# Minibinder mutations against a hemerythrin domain-containing protein

The target is a hemerythrin domain-containing protein from Pseudomonadota, or possibly one domain of it.

Target sequence: MSQISQYMTQDHRACDERFASAEEAVSTQDWESAAVQFEGFQQAMERHLGMEEETLFPEFEQATGNTMGPTQMMRMEHEQMRDLIRQLAAALHAQDVDTYLGVSETLLIMMQQHNVKEEQILYPMTDQALGGTDVLDRMQQR

Starting binder, 85 residues: MSEETKKTLELLRESLLQSLAFNKDDPNLPEYFEPDLGFTKFAVENLIKLEPEAEEEIEEIYEKIVEEGEEVYEKYMEELEEKNN

Computed backbone of the complex, before any changes:
């Protein structure tokens, strides 16, 4: 059975891998690799958040009638994550290892808490509400 | 009540408390806590839909989760007010 939760959870793991690769490159002060890996992480995260904000969340809200429910919290956490990612970008540009690793630890905690709520609670609900629709295909085209 | 429902309720409790701790020094703590309570309530309502025979057990645990979260929230709000005085 093709499921939104399976696709989006796999995408979380892909983002996690890119996050870890960028952190490793910074920790070893491999700045050329760090720039490449961070750009990859940033692009993967924006694609992931965009799929949710532009497609998954609006479709879920419409299908369930819950316009200010669980997706409101997820959107707020997305903005907290974007702020942390901007701080990472600034630390990377400054080649500031200590700041990057400190902000990276904070972002890791936020991502883990955020992703568990989606994977264990929200995504299964989206499978129930949006299964059989074209929502997954539309997200994959993004 | 199924083991899956118990696991989800414990996850909701842990998530609420971790979010409070994450934001405890942020003056906007109320703006994060209220939506997090909303997420918790929505998830509990869904659990009841999936397992209506366990509704009373689920509601009892939900009430304890909210009570614990509100106690921790009030503690952090007091600490924030003390730091800003």
């Amino acid at each position: 059975m093709s499921q939104i939760s399976q696709y989006m959870t796999q995408d979380h793991r892909a983002c996690d891998e890119r996050f870890a690769s960028a952190e490793e490159a910074v920790s070893t002060q491999d700045w050329e690799s760090a720039a490449v890996q961070f750009e990859g992480f940033q692009q993967a995260m924006e694609r992931h958040l965009g799929m949710e904000e532009e497609t998954l969340f609006p479709e879920f809200e419409q299908a369930t009638g819950n316009t200010m429910g669980p997706t409101q919290m997820m959107r707020m956490e997305h903005e907290q994550m974007r702020d942390l990612i901007r701080q990472l970008a600034a630390a990377l540009h400054a080649q500031d290892v200590d700041t990057y690793l400190g902000v990276s630890e904070t972002l890791l905690i936020m991502m883990q808490q955020h992703n568990v709520k989606e994977e264990q609670i929200l995504y299964p609900m989206t499978d129930q509400a949006l299964g059989g629709t074209d929502v997954l295909d539309r997200m994959q085209q993004r | 009540m199924s083991e899956e429902t118990k696991k989800t309720l414990e996850l909701l409790r842990e998530s609420l408390l971790q979010s409070l701790a994450f934001n405890k020094d942020d003056p906007n703590l109320p703006e994060y806590f209220e939506p997090d309570l909303g997420f918790t309530k929505f998830a509990v309502e869904n659990l009841i839909k999936l397992e209506p025979e366990a509704e009373e057990e689920i509601e009892e645990i939900y009430e304890k989760i909210v009570e614990e979260g509100e106690e921790v929230y009030e503690k952090y709000m007091e600490e924030l007010e003390e730091k800003n005085n």

The site is mostly helical. It combines hydrophobic target residues, including Pro70, Met73, Met74, Met110, Ile121 and Met125, with polar ones such as Glu77, Gln80, Gln113 and Lys117. The binder meets it with helices 1 and 2.

All structures and effects on binding described here are computed, not measured. Each step makes one mutation in the working design, the best binder so far, and is judged against it.

## Step 1. Binder Phe39

Mutating phenylalanine 39 to methionine is predicted to be a large regression from the working design. Both side chains, on helix 2, rest against the target's Pro70, Met74, Lys117 and Ile121. Since the partners are unchanged, the loss may reflect a flexible chain filling this space less well than a rigid, flat ring.

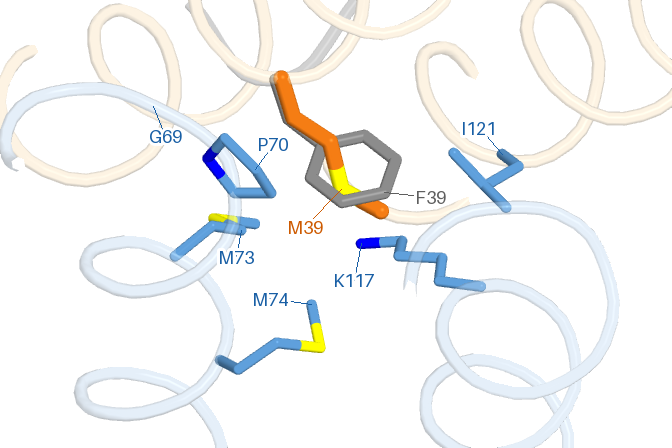
Phenylalanine 39 to methionine near the target's Pro70, Met74, Lys117 and Ile121, with the old side chain gray, the new one orange and target residues blue. Dashes in these pictures mark polar contacts in a single prediction; the text goes by what most predictions agree on, which may be fewer bonds.

## Step 2. Binder Tyr32

For tyrosine 32 to asparagine, the computed effect on binding is strongly unfavorable. The helix 2 tyrosine lies against the target's Met76 and Gln80, whereas the shorter asparagine finds no stable partner. Binder Leu11, Ser15 and Asn23 also lose contacts, suggesting that the ring helps seat both helices.

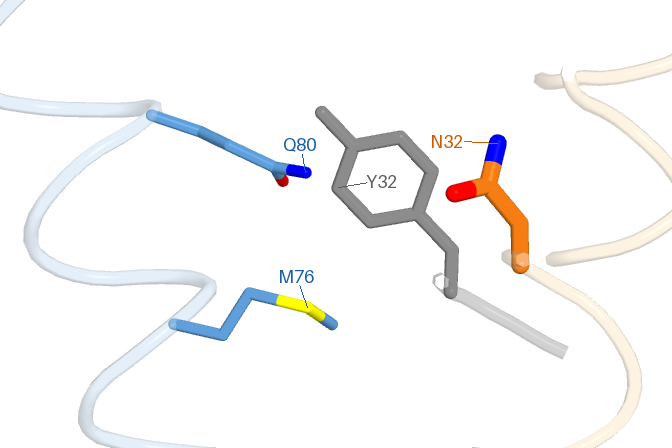
Tyrosine 32 to asparagine, with the target's Met76 and Gln80.

## Step 3. Binder Phe42

Should the binder carry phenylalanine 42 to tryptophan, its affinity is expected to fall. This helix 2 phenylalanine touches the target's Phe60, Asn66, Pro70 and Met125. Tryptophan trades Phe60 and Asn66 for Ile121 and Leu122, so the larger ring probably cannot sit the same way.

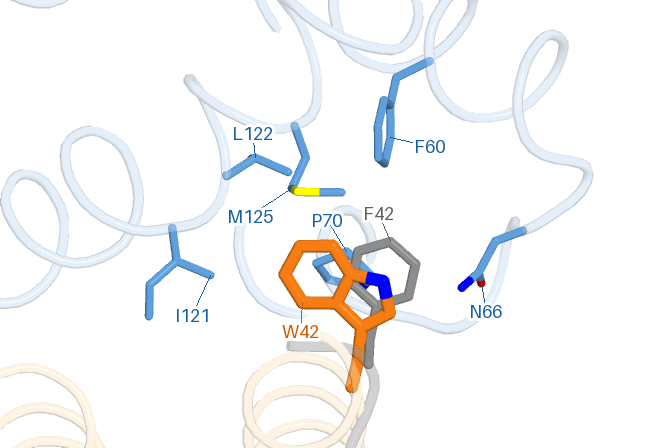
Phenylalanine 42 to tryptophan, with the target's Phe60, Asn66, Pro70, Ile121, Leu122 and Met125.

## Step 4. Binder Phe39

With phenylalanine 39 to tryptophan, the binder is predicted to grip the target far less well. Tryptophan keeps the original partners and adds the target's Met73. Binder Ala43 gains the target's Ile121 while binder Leu11 loses it, and binder Asp36 approaches the target's Glu77, another negative charge. The extra bulk may displace the surrounding interface.

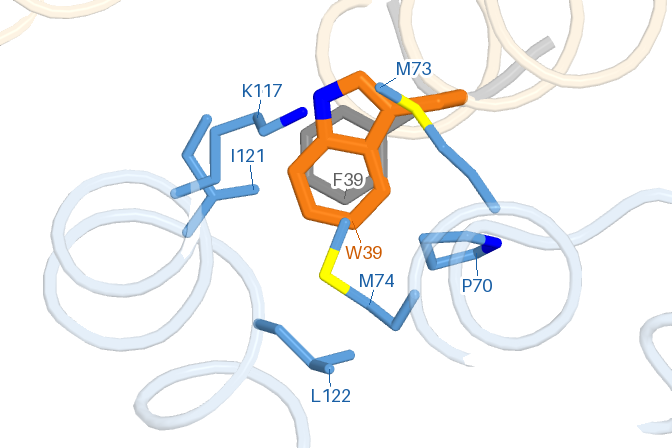
Phenylalanine 39 to tryptophan, with the target's Pro70, Met73, Met74, Lys117 and Ile121.

## Step 5. Binder Gln18

Glutamine 18 to glutamate is a probable improvement in modelled binding, and it is carried forward. Either helix 1 side chain lies against the target's Gln113, and binder Phe39 now also reaches the target's Met73. Glutamate adds a negative charge with little change in shape, but no new salt bridge appears, so the contacts explain the gain only in part.

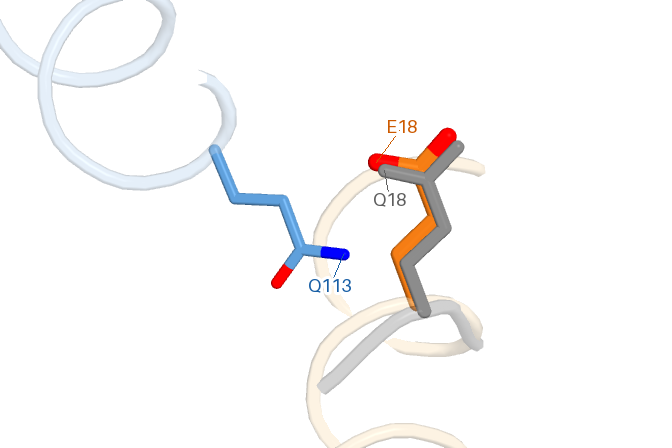
Glutamine 18 to glutamate, with the target's Gln113.

## Step 6. Binder Leu11

Leucine 11 to aspartate marks a large predicted setback. The helix 1 leucine nestles against the target's Val116, Gln120 and Ile121, while aspartate only grazes the last two. Binder Ser15 and Tyr32 also lose contacts, and binder Asp36 nears the target's Glu77. A short, charged side chain seems a poor cover for this largely hydrophobic patch.

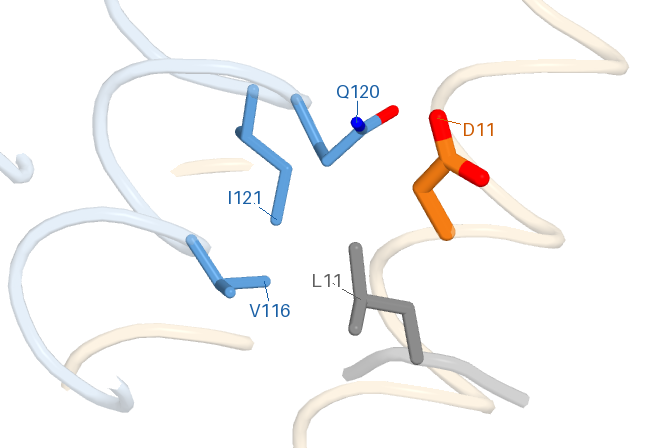
Leucine 11 to aspartate, with the target's Val116, Gln120 and Ile121.

## Step 7. Binder Ser19

Serine 19 to threonine has an unfavorable computed effect on binding. The helix 1 serine brushes the target's Met73 and Gln113, and threonine brushes Met73 and Glu77. Binder Thr8 gains contact with the target's Ile121, and binder Ser15 forms a hydrogen bond to the target's Lys117. These changes do not explain the decline.

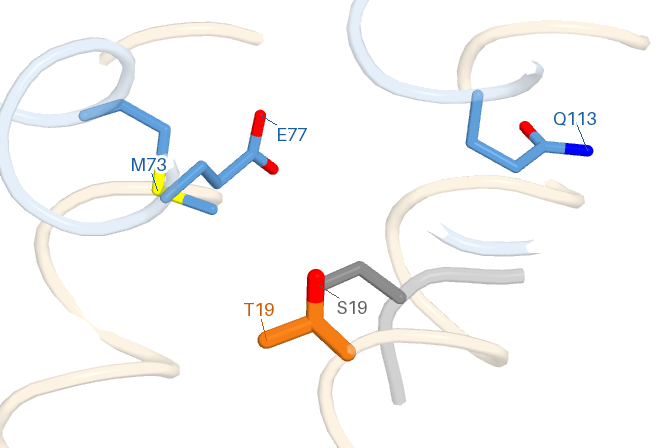
Serine 19 to threonine, with the target's Met73, Glu77 and Gln113.

## Step 8. Binder Leu11

If leucine 11 is changed to glutamate, predicted affinity falls sharply. Glutamate keeps the target's Gln120 but loses Val116 and Ile121, and binder Asp36 again nears the target's Glu77. Being longer than aspartate does not rescue it, which suggests that this position needs hydrophobic character.

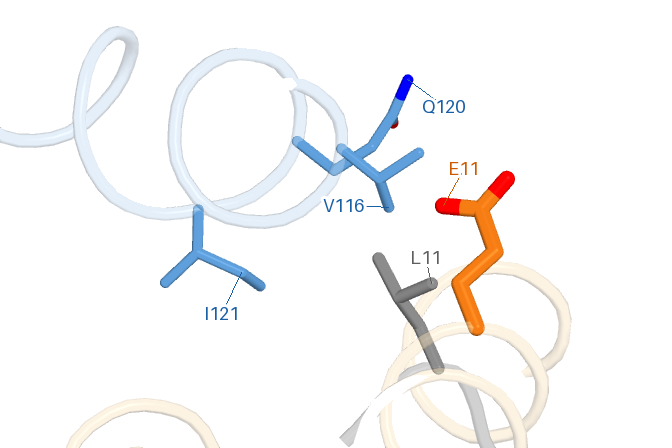
Leucine 11 to glutamate, with the target's Val116, Gln120 and Ile121.

## Step 9. Binder Phe42

With phenylalanine 42 to tryptophan, now alongside binder Glu18, the modelled grip is much weaker. This time tryptophan retains the target's Phe60, Pro70 and Met125, gains Leu122 and loses Asn66. Both tryptophan models exchange Asn66 for Leu122, consistent with a ring too large to keep the original fit.

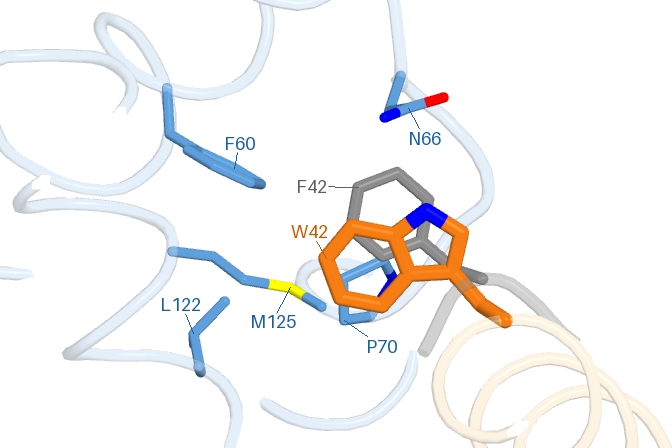
Phenylalanine 42 to tryptophan, with the target's Phe60, Asn66, Pro70, Leu122 and Met125.

## Step 10. Binder Asn23

Asparagine 23 to alanine probably impairs binding severely, according to the prediction. The helix 1 asparagine hydrogen-bonds to the target's Gln80. Alanine has no side-chain donor or acceptor and makes no lasting contact. Binder Tyr32 also loses the target's Met76, so the bond may help hold the neighboring ring in place.

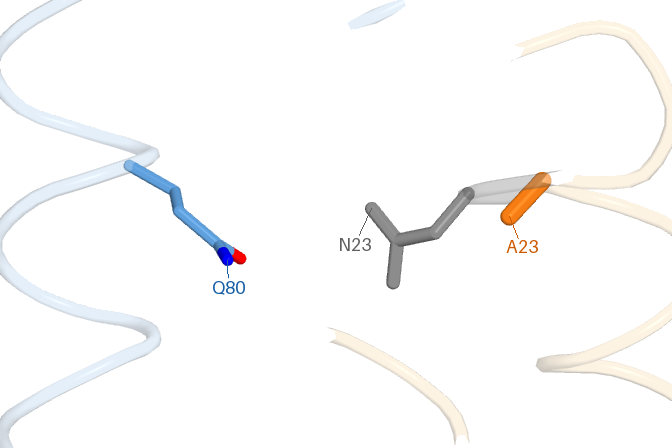
Asparagine 23 to alanine, with the target's Gln80.

## Step 11. Binder Asn46

Asparagine 46 to isoleucine is computed to fall far behind the working design. Both helix 2 side chains touch the target's Met125, but binder Leu11, Phe22 and Tyr32 lose the target's Ile121, Thr106 and Gln80, respectively. A hydrophobic residue might seem a natural match for methionine, yet here it gains no new partner.

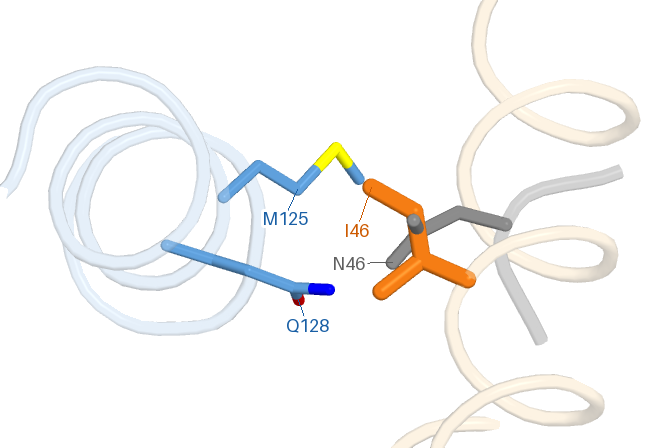
Asparagine 46 to isoleucine, with the target's Met125 and Gln128.

## Step 12. Binder Phe22

For phenylalanine 22 to serine, the predicted effect on binding is highly unfavorable. The helix 1 ring covers the target's Thr106, Ile109 and Met110, and serine holds none of them. The small, polar side chain presumably leaves this nonpolar surface uncovered.

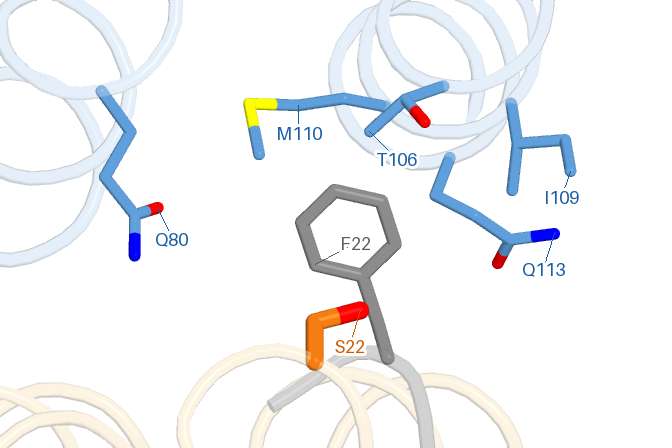
Phenylalanine 22 to serine, with the target's Thr106, Ile109 and Met110.

## Step 13. Binder Asn46

Should the binder carry asparagine 46 to leucine, its affinity is expected to drop steeply. The target's Met125 remains the partner, so the contacts offer no explanation. Leucine suits helices better than isoleucine does, yet both fare badly, hinting that asparagine's polarity or compact shape matters.

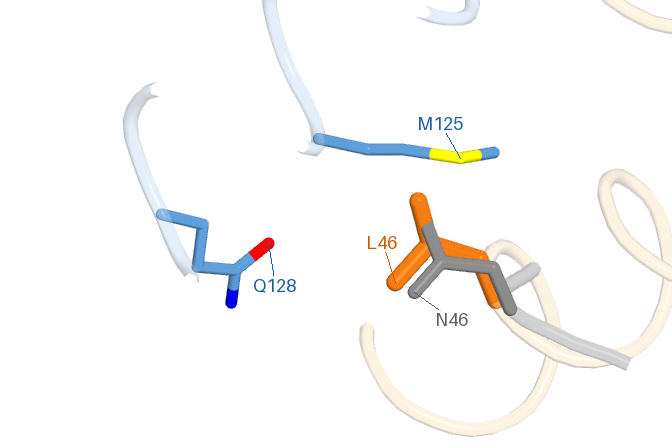
Asparagine 46 to leucine, with the target's Met125 and Gln128.

## Step 14. Binder Phe39

With phenylalanine 39 to glutamate, the binder's predicted hold is far weaker. The ring sat among the target's Pro70, Met73, Met74, Lys117 and Ile121, but the mutant cannot be placed reliably, so its contacts are unknown. Burying a charge here is probably costly even with a lysine nearby. Together with methionine and tryptophan, this points to a need for both nonpolar character and a particular shape.

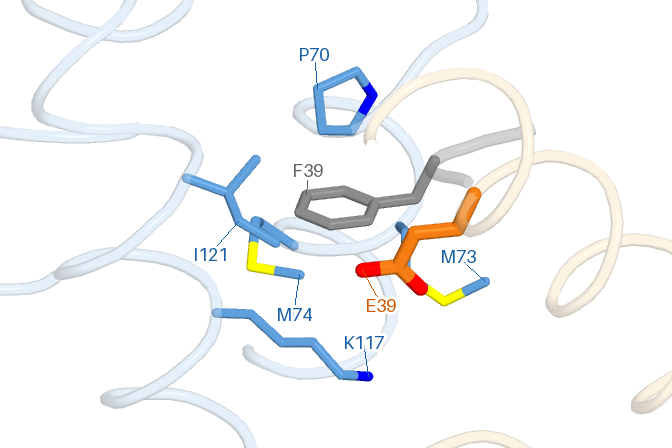
Phenylalanine 39 to glutamate, with the target's Pro70, Met73, Met74, Lys117 and Ile121.

## Step 15. Binder Phe22

Phenylalanine 22 to tyrosine is a probable major impairment of modelled binding. Tyrosine keeps the target's Thr106 and Met110 but exchanges Ile109 for Gln80 and Leu84. Binder Thr8, Ser15 and Ala43 gain contacts, while binder Asp36 loses its salt bridge to the target's Lys117 and binder Phe42 loses the target's Asn66. The added hydroxyl may redirect the ring and shift the whole binder.

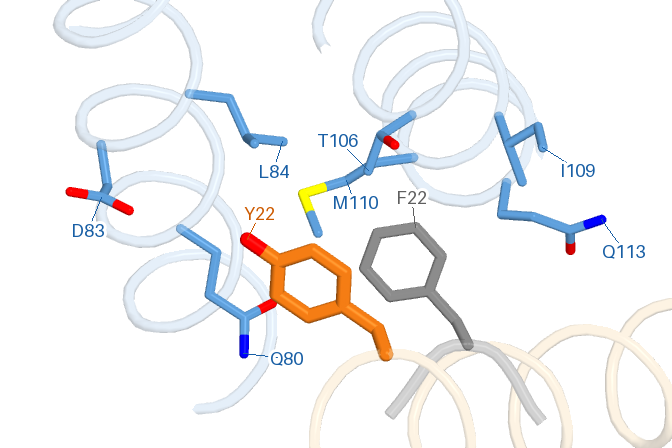
Phenylalanine 22 to tyrosine, with the target's Gln80, Leu84, Thr106, Ile109 and Met110.

## Step 16. Binder Pro35

Proline 35 to alanine is a predicted improvement and joins Glu18 in the working design. The helix 2 proline touches the target's Met73 and Met76, while alanine keeps only Met73, and binder Asp36 moves near the target's Glu77. These contacts do not account for the gain. Alanine restores a backbone hydrogen-bond donor and may let the helix settle better while adding no bulk.

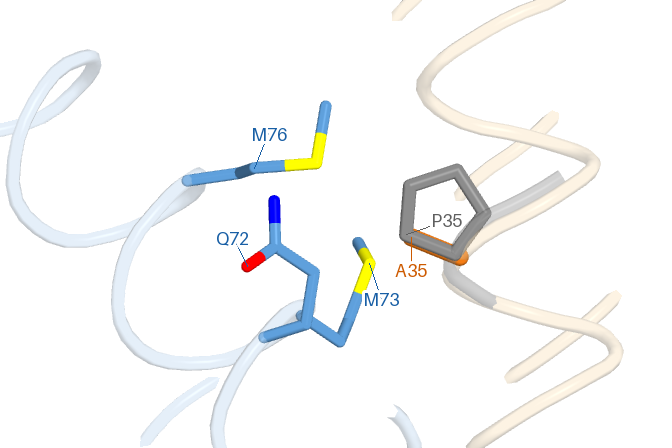
Proline 35 to alanine, with the target's Gln72, Met73 and Met76.

## Step 17. Binder Ala35

Alanine 35 to tyrosine is computed to affect binding unfavorably. Tyrosine adds the target's Gln72 and Met76 to the existing Met73 contact, but binder Asp36 loses its salt bridge to the target's Lys117. The large ring may push its neighbor out of position. Of the residues tried here, the smallest does best.

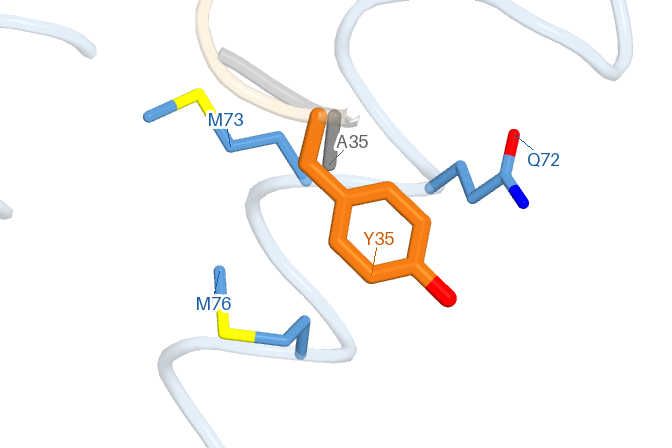
Alanine 35 to tyrosine, with the target's Gln72, Met73 and Met76.

## Step 18. Binder Leu50

If leucine 50 is changed to asparagine, predicted affinity holds about steady, and the working design keeps leucine. Both helix 2 side chains only skim the target's Gln128. The position probably lies too near the edge of the interface for this change in polarity to matter.

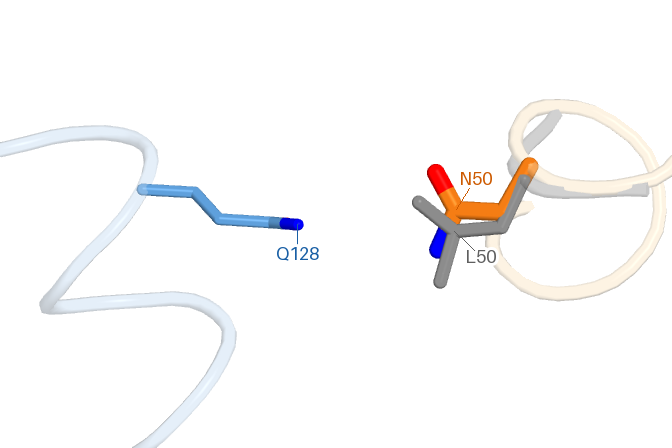
Leucine 50 to asparagine, with the target's Gln128.

## Step 19. Binder Ser19

With serine 19 to threonine, now alongside binder Ala35, the modelled grip is about the same, and serine stays. Threonine turns serine's glancing contact with the target's Met73 into a firmer one and no longer brushes Gln113. Binder Asp36 also moves away from the target's Glu77. The mutation was unfavorable in step 7, so its effect may depend on its surroundings, but it helps in neither setting.

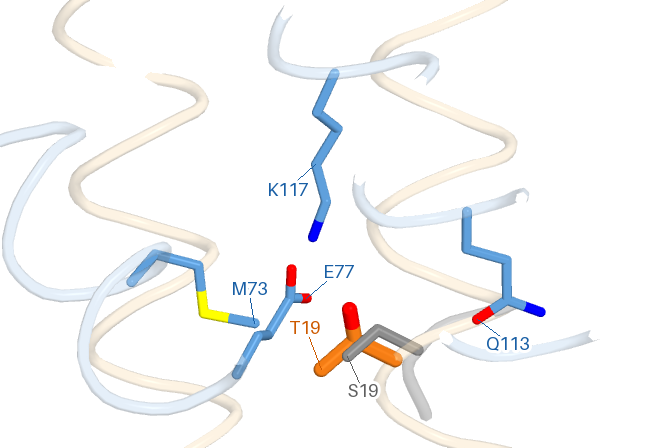
Serine 19 to threonine, with the target's Met73, Glu77, Gln113 and Lys117.

## The final design and what the target favors

The best design carries glutamine 18 to glutamate and proline 35 to alanine. It is predicted to bind far better than the starting binder, with a confidently modelled interface.

Final sequence: MSEETKKTLELLRESLLESLAFNKDDPNLPEYFEADLGFTKFAVENLIKLEPEAEEEIEEIYEKIVEEGEEVYEKYMEELEEKNN

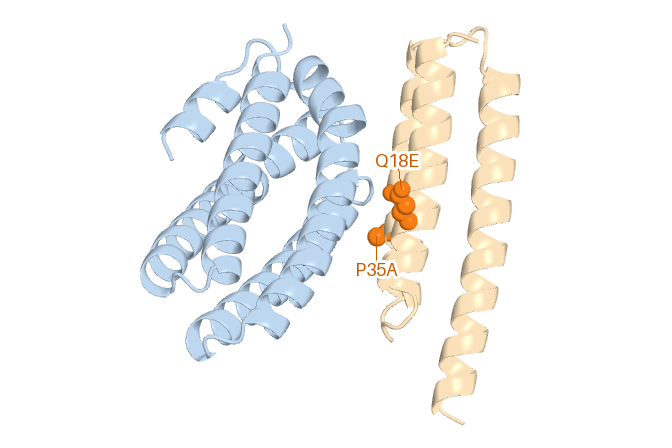
The final complex, with the target pale blue, the binder pale orange and side chains that differ from the start as orange spheres.

The predictions favor an interface carried by closely fitted hydrophobic and aromatic side chains. Binder Phe39 belongs among the target's Pro70, Met73, Met74, Lys117 and Ile121, and binder Phe42 beside the target's Phe60, Asn66, Pro70 and Met125. Binder Phe22 covers the target's Thr106, Ile109 and Met110. Binder Leu11 supplies a nonpolar partner for the target's Val116 and Ile121, and binder Tyr32 a long aromatic one for the target's Met76 and Gln80.

Around these, the predictions favor a hydrogen-bonding asparagine at binder position 23, glutamate at 18, a small alanine at 35 and asparagine at 46. The salt bridge from binder Asp36 to the target's Lys117 appears worth preserving, although Asp36 itself is never mutated. Binder position 50 accepts either leucine or asparagine.

The predictions argue against acidic residues at binder positions 11 and 39, methionine at 39, small polar replacements at 22 and 32, and leucine or isoleucine at 46. They also argue against added bulk at 22, 35, 39 and 42, where a larger ring reaches new target residues but disturbs contacts already in place.